# A nanobody at the strand edge of a DUF1327 protein

A lysine near the N terminus marked the binding site on the DUF1327 domain-containing protein from Enterobacteriaceae. It projected from a β-strand and met both acidic and aromatic side chains of the starting nanobody. All structures here were computed, and each change in binding is a prediction rather than a measurement.

Target sequence: MYKVKVTYILPEGDLVRVAVCAVKEDGSQIFQMEIQSPYEKGKSLDAYEQAAIEQYISTVSDIAASAQSAPAEPEVAEASAKK

Starting nanobody: EVQLLESGGGLVQAGDSLRLSCAASGRTFSILAYGWFRQAPGKEREFVAAISGDGGSTYYADSVKGRFTISRDNAKNTVYLQMNSLKPEDTAIYYCAADYYLVGSYSRDSDWWDYWGQGTQVTVSS

Folding the sequences together gives this model.
């Protein structure tokens, strides 16, 4: 089970960069993504965070849906991913 | 910020029905998961029910399954708990909780929910 959390928020010029990840109950963090929004005067940090979380959840859902289209190919054609 | 307000608690007799409401502020309706928890005197807060952000998945504690129904009305930003066939054992303060979970995710652990209402008392007499 995964909860979504903001890891950092960074205003930078005319953008606000918000990093978001998924967290399991055991503390594992995965799928960190950075969501960028245009800076808006008067908009609260909480509003930037909420919007980024909304986009993160939507994006992860889209990726999961795309992955279902190829369930028979979990391994790489080029299994050389070595160490 | 997510703010939650429960209502609909009261004193009822065993076998009665009661509907709890949880009004959420802001535009949280489409992505938040919601849960109901309850706490009886001297006990830990326990999971009752949860509903996913898209409303497609519902989850219940075994003790309430078949008697309680969680639902949501996105137009009103409100989550409901319909409680049927109430028993004295259902007597507790009922809390609404919310958080940002991935679709199909939730937790039965109250420590894994960050947003809480103040609670509403439900008392079921025999």
């Amino acid at each position: 089970m995964y909860k979504v959390k903001v890891t950092y928020i960074l205003p930078e010029g005319d953008l606000v960069r918000v990093a978001v990840c998924a967290v399991k109950e055991d503390g594992s963090q995965i799928f960190q993504m950075e969501i960028q929004s245009p800076y808006e005067k008067g908009k609260s940090l909480d509003a930037y965070e909420q919007a980024a979380i909304e986009q993160y959840i939507s994006t992860v859902s889209d990726i999961a849906a795309s992955a279902q289209s190829a369930p028979a190919e979990p391994e790489v054609a080029e299994a050389s991913a070595k160490k | 910020e997510v703010q939650l307000l429960e209502s609909g608690g009261g004193l009822v007799q065993a076998g009665d029905s009661l509907r709890l409401s949880c009004a959420a502020s802001g535009r949280t309706f489409s992505i938040l998961a919601y849960g109901w928890f309850r706490q009886a005197p001297g006990k830990e807060r326990e999971f009752v029910a949860a509903i996913s952000g898209d409303g497609g998945s519902t989850y219940y504690a075994d003790s309430v399954k078949g008697r309680f129904t969680i639902s949501r009305d996105n137009a009103k930003n409100t989550v409901y708990l319909q409680m049927n066939s109430l028993k004295p054992e259902d007597t507790a303060i009922y809390y609404c909780a919310a958080d940002y979970y991935l679709v199909g995710s939730y937790s039965r652990d109250s420590d894994w929910w960050d947003y809480w209402g103040q609670g509403t008392q439900v008392t079921v007499s025999s």

Numbering runs sequentially along each chain, not by an antibody scheme, and residues belong to the binder unless assigned to the target.

That lysine, target K3, formed salt bridges with D99 and D114 of CDR3 and lay against Y101 and W112. In the same loop, Y100 and L102 made backbone hydrogen bonds with target V4 and Y2, respectively, while their side chains reached a neighbouring target helix. I31 of CDR1 also met the helix. This nanobody was the first working design, the running best against which a mutant was compared.

## The helix face and the target's N terminus

Y34F+V103L was a better predicted binder than the start and became the working design. CDR1 position 34 made no steady target contact with either ring. In CDR3, V103 had only grazed target I57 and S61, whereas L103 rested on target V60 and A64. Leucine's longer reach plausibly suited this nonpolar patch, although neither swap was tested alone.

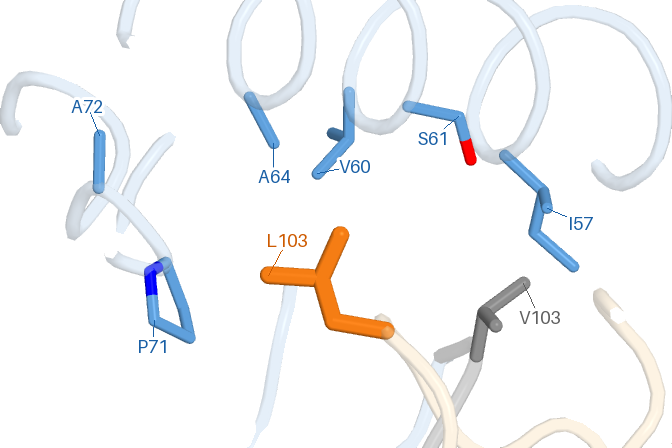
V103L, with the old side chain in gray, the new one in orange and target residues including I57, V60, S61 and A64 in blue. Each close-up shows one of several predicted models, with close polar atoms joined by dashes; the text counts only contacts that most of the models share.

Y106S+W112H gave a far poorer predicted binder, which could not be placed reliably on the target. Y106 had merely brushed target M1, but W112 had covered target K3, V23, K24 and E25. Losing the broad indole seemed the likelier cause, though the paired swaps left this unproven.

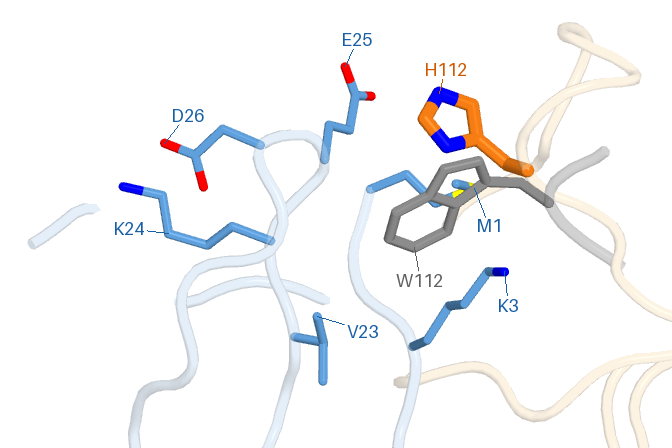
W112H beside target K3, V23, K24 and E25.

The S105Y mutant was a poorer predicted binder. Serine had touched target M1 and hydrogen-bonded to the backbone of target Y2. Tyrosine leaned on both residues but lost the bond, suggesting that a small, well-placed hydroxyl was worth more here than added surface.

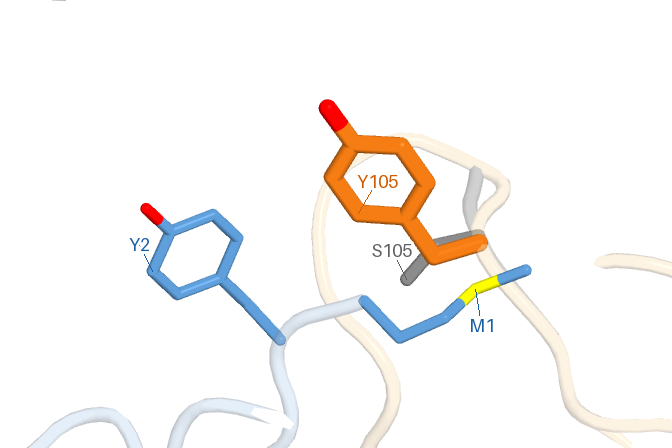
S105Y beside target M1 and Y2.

## Alongside the target lysine

With Y101R, the nanobody became a much poorer predicted binder and had no dependable pose. Tyrosine had lain along target K3. Arginine removed the ring and would have brought a positive charge beside the lysine, probably replacing favourable packing with repulsion.

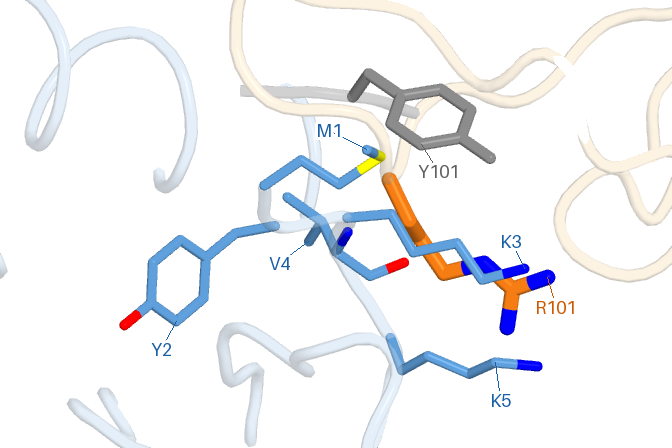
Y101R laid onto the earlier design's pose, near target M1 through K5.

Y101F made a better predicted binder and was carried forward. Phenylalanine stayed against target K3 and also reached target M1. Nearby, W112 exchanged its packing on target K3 and K24 for target M1, and S107 lost its hydrogen bond to target E25. The ring, which can cover the nonpolar portions of lysine and methionine, apparently did not need its hydroxyl.

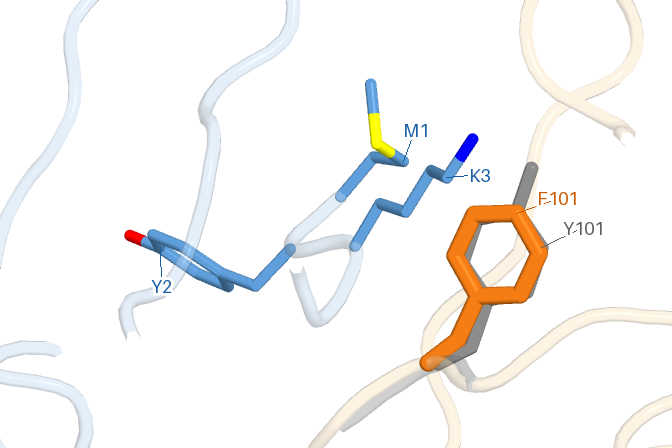
Y101F beside target M1, Y2 and K3.

## The helix and its seam with the strand

G53R, in CDR2, produced a far poorer predicted binder. Glycine had made no lasting contact, while arginine lay on target I57 and hydrogen-bonded to target S61. However, L102 lost target Y56, and framework E1 sat close to the like-charged target D46. The new contacts may have come at the expense of the existing fit.

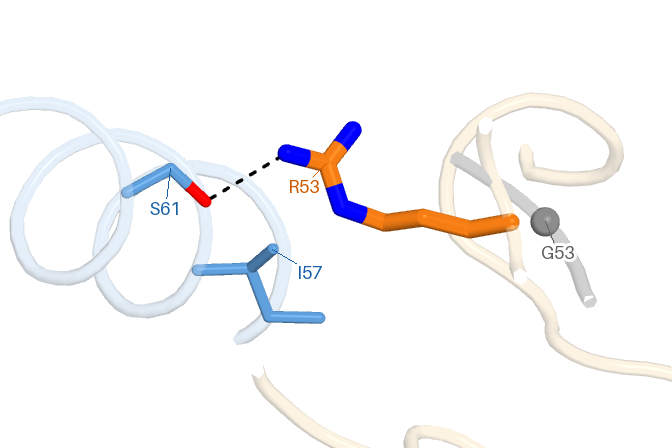
G53R beside target I57 and S61.

L102V+D114N was a much poorer predicted binder, for which no convincing complex emerged. L102 had spanned target Y2 and V4 on the strand side and target Y56, I57 and V60 on the helix. Valine shortened that reach, while asparagine removed the charge with which D114 had paired with target K3. Either loss could have been responsible.

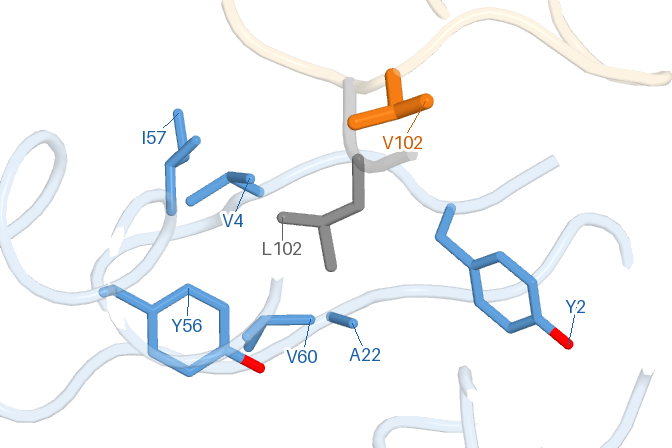
L102V laid onto the earlier design's pose, among target Y2, V4, Y56, I57 and V60.

The I31F+L103Y mutant proved a far poorer predicted binder. F31 kept isoleucine's contact with target E54 and added target I57. Position 103 shifted from target V60 to target A64, and L102 lost target Y56 and V60. One or both larger rings may have eased CDR3 away from the helix.

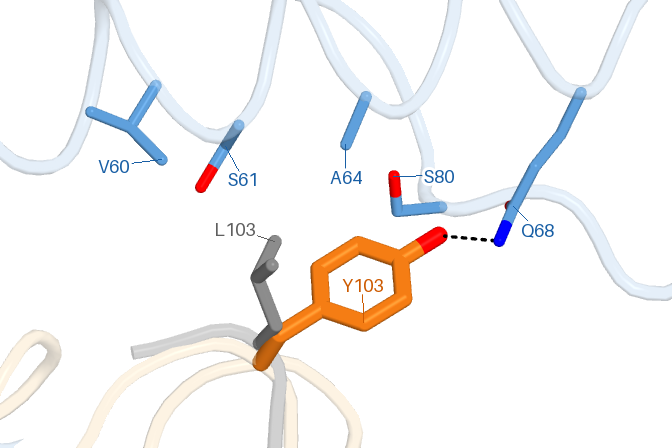
L103Y near target V60, S61 and A64.

F101W+L102I yielded a poorer predicted binder. Tryptophan kept target M1 and K3 and added target Y2, and CDR1 gained polar contacts with the helix. Isoleucine preserved the backbone bond to target Y2 but no longer reached target Y56 or V60. A side chain branching close to the backbone may have filled the seam less well, though the tryptophan could also have contributed.

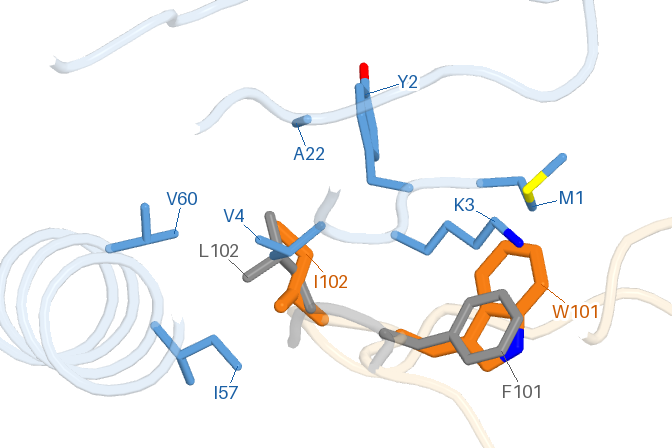
L102I and F101W among target M1, Y2, K3, V4, I57 and V60.

T28I+L102M left a far poorer predicted binder whose position on the target was uncertain. T28 of CDR1 had rested against target E54, and isoleucine offered that acid no hydroxyl. Methionine replaced the leucine between strand and helix with a more flexible, unbranched chain. The two effects could not be separated.

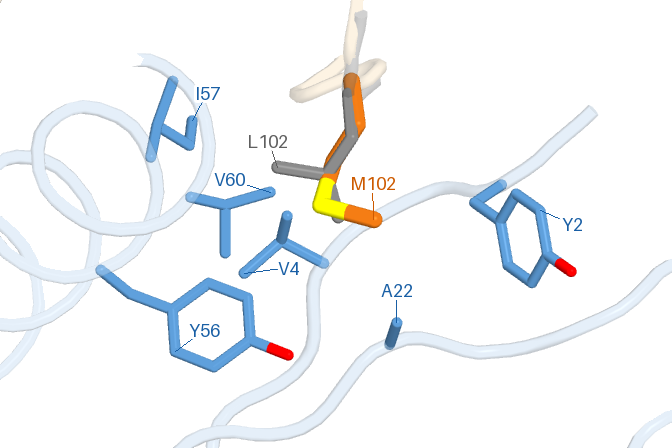
L102M among target Y2, V4, Y56, I57 and V60.

## Along the CDR3 contact surface

L103P+W112F was a poorer predicted binder than the working design. Phenylalanine retained tryptophan's contacts with target V23 and E25, trading target M1 for packing on target K3 and K24. Proline met target I57 instead of target V60, while Y100 lost its packing on target V4 and I57. Proline's constrained backbone may have distorted the loop, but the smaller ring at 112 could not be excluded as a cause.

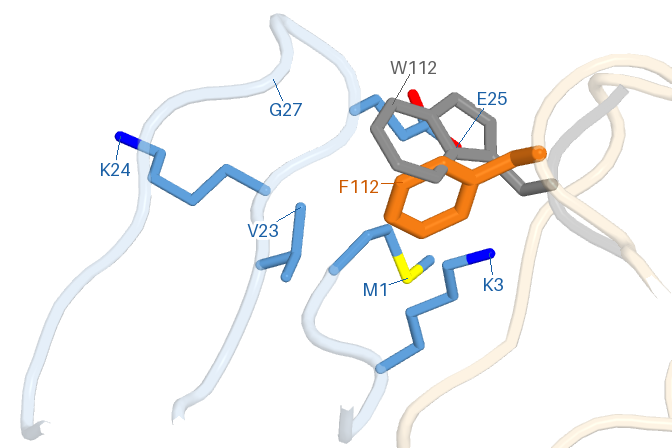
W112F beside target M1, K3, V23, K24 and E25.

Y100F+F101V resulted in a poorer predicted binder. F100 kept the backbone bond to target V4 and the contact with target I53, but no longer packed against target V4 or I57. V101 only skimmed the surface where phenylalanine had covered target M1 and K3, and D99 lost its salt bridge. Thinner packing at both positions was a plausible explanation.

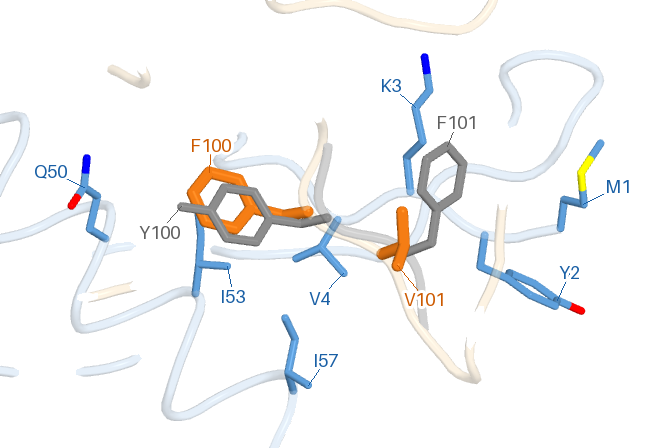
Y100F and F101V near target M1, K3, V4, I53 and I57.

With L102Y+L103Y, the mutant was a much poorer predicted binder and lacked a credible pose. Both leucines had touched target V60, with L102 also reaching across to the strand. Tyrosines may have been too bulky or too polar for this surface.

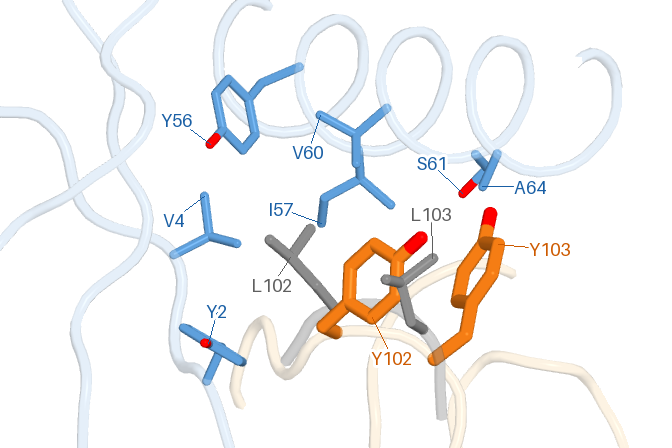
L102Y and L103Y among target Y2, V4, Y56, V60 and A64.

## The CDR3 rim and the acidic end of the helix

F101Y+Y106L was a better predicted binder and became the working design. The restored Y101 met target M1 and K3 as phenylalanine had, and L106, like tyrosine, only brushed target M1. Farther away, R27 of CDR1 gained salt bridges with target D46 and E49 and packing on target Q50. This mutant differed from the earlier Y34F+V103L design only by Y106L, which pointed to a benefit from the leucine, though its own contacts did not explain why.

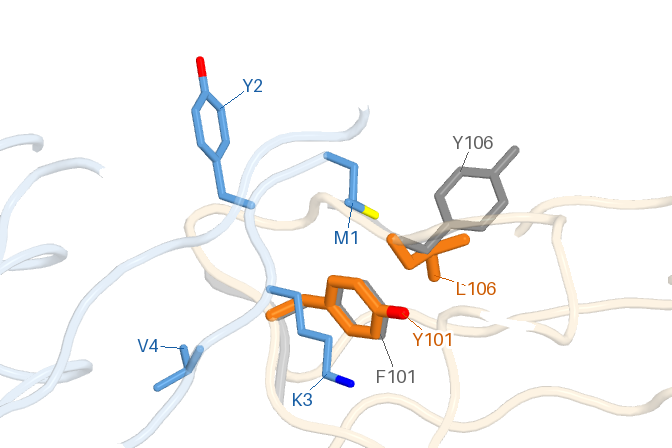
F101Y and Y106L near target M1, Y2, K3 and V4.

S105E turned the working design into a far poorer predicted binder. Glutamate lost serine's hydrogen bond to the backbone of target Y2 and scarcely reached target M1. L103 gained a backbone bond with target Y2, and the R27 salt bridges disappeared. A carboxylate cannot donate a hydrogen bond as serine can, which may have let the interface slip.

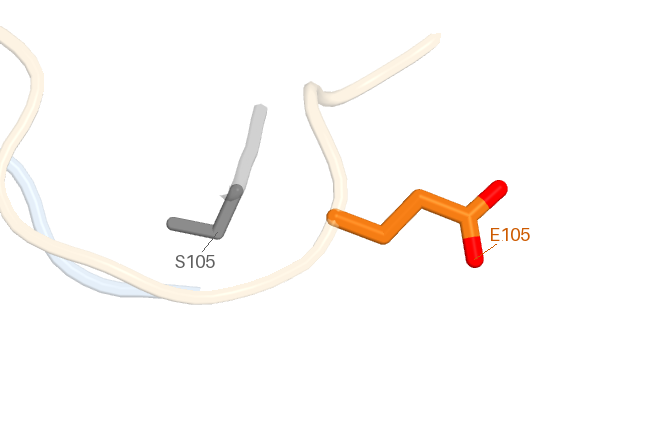
S105E, with the old binder laid onto the new pose and no target residue close enough to be drawn.

## Where CDR3 meets the strand

D99V was a much poorer predicted binder. Valine still touched target K3 but could not form aspartate's salt bridge, and R27 lost its pairing with target D46 and E49. Contact alone, it appeared, could not replace a complementary charge beside the lysine.

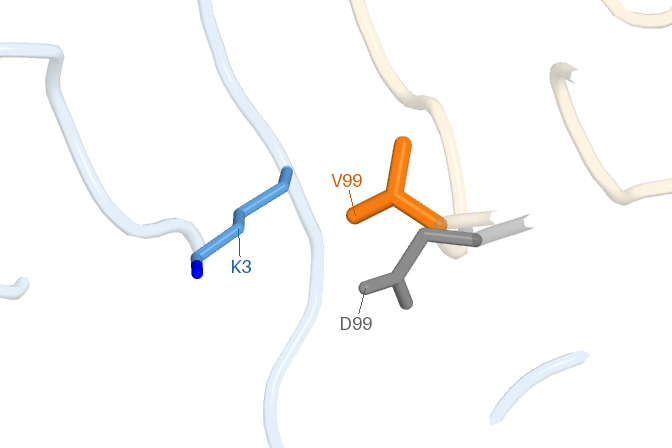
D99V beside target K3.

The G26S+Y100I mutant came out as a far poorer predicted binder, with no reliable placement. G26 of CDR1 had only grazed target Q50, whereas Y100 had lain across target V4, I53 and I57. Loss of the ring was the more obvious suspect, although replacing glycine could also have altered CDR1.

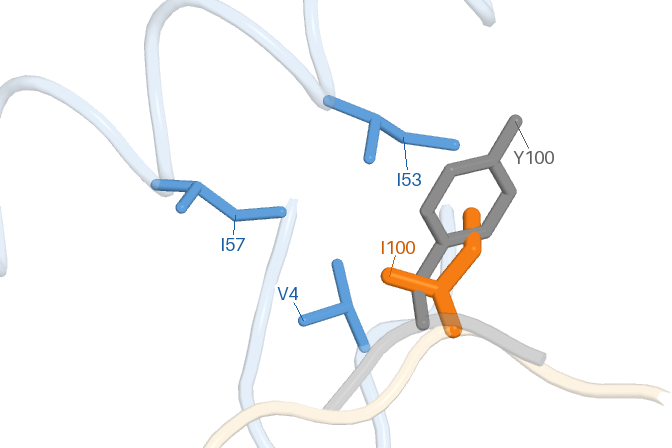
Y100I beside target V4, I53 and I57.

Y100E gave a far poorer predicted binder that could not be positioned with confidence. Where tyrosine had covered target V4, I53 and I57, glutamate offered less surface and a charge that would probably be costly to bury among nonpolar side chains.

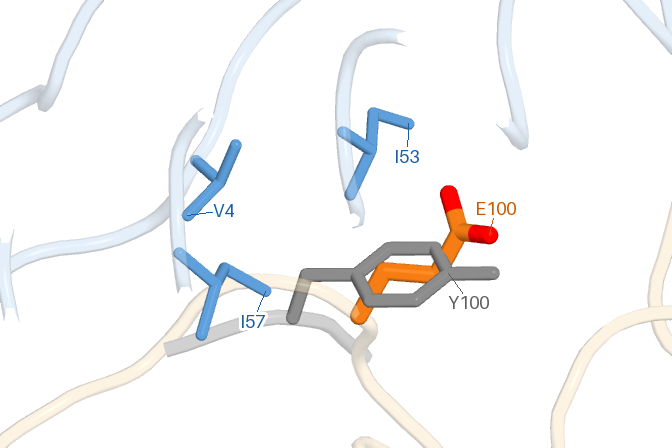
Y100E laid onto the earlier design's pose, beside target V4, I53 and I57.

## The interface as a whole

The best design carried Y34F+V103L+Y106L, with position 101 back at its original tyrosine. It was a far better predicted binder than the start, although its modelled interface was only moderately confident.

Final nanobody: EVQLLESGGGLVQAGDSLRLSCAASGRTFSILAFGWFRQAPGKEREFVAAISGDGGSTYYADSVKGRFTISRDNAKNTVYLQMNSLKPEDTAIYYCAADYYLLGSLSRDSDWWDYWGQGTQVTVSS

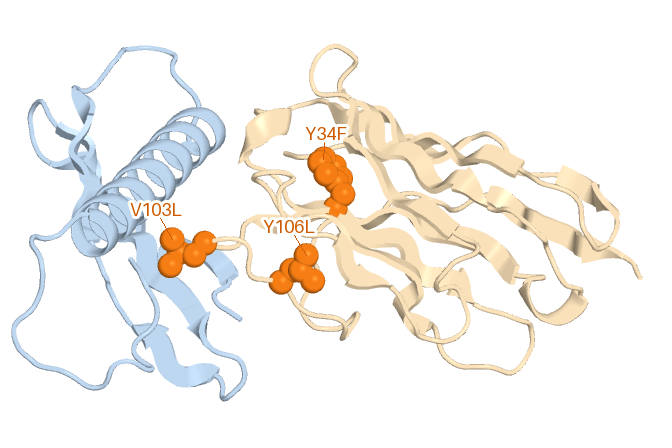
The final complex, with the target in pale blue, the binder in pale orange and side chains that differ from the start as orange spheres.

The predictions favoured a CDR3 that paired its backbone with target Y2 and V4 and surrounded target K3. That meant an acid at 99 and a tyrosine or phenylalanine at 101, supported by D114 and by W112 over target V23 and E25. Between strand and helix, they favoured tyrosine at 100 and leucine at 102, with another leucine at 103 reaching target V60. The preferences at 102, 103, 112 and 114 rested on paired swaps and were therefore less certain.

At the rim, the predictions preferred a small hydrogen-bonding serine at 105 and leucine over tyrosine at 106. In the best model, R27 and T28 also supplied charged and polar partners for target D46, E49, Q50 and E54. The changes to avoid were a positive charge at 101, a negative charge at 100 or 105, loss of the acid at 99, and added bulk along the helix that coincided with L102 losing its contacts. New contacts at the edges generally did not make up, in predicted binding, for a disturbed fit at the centre.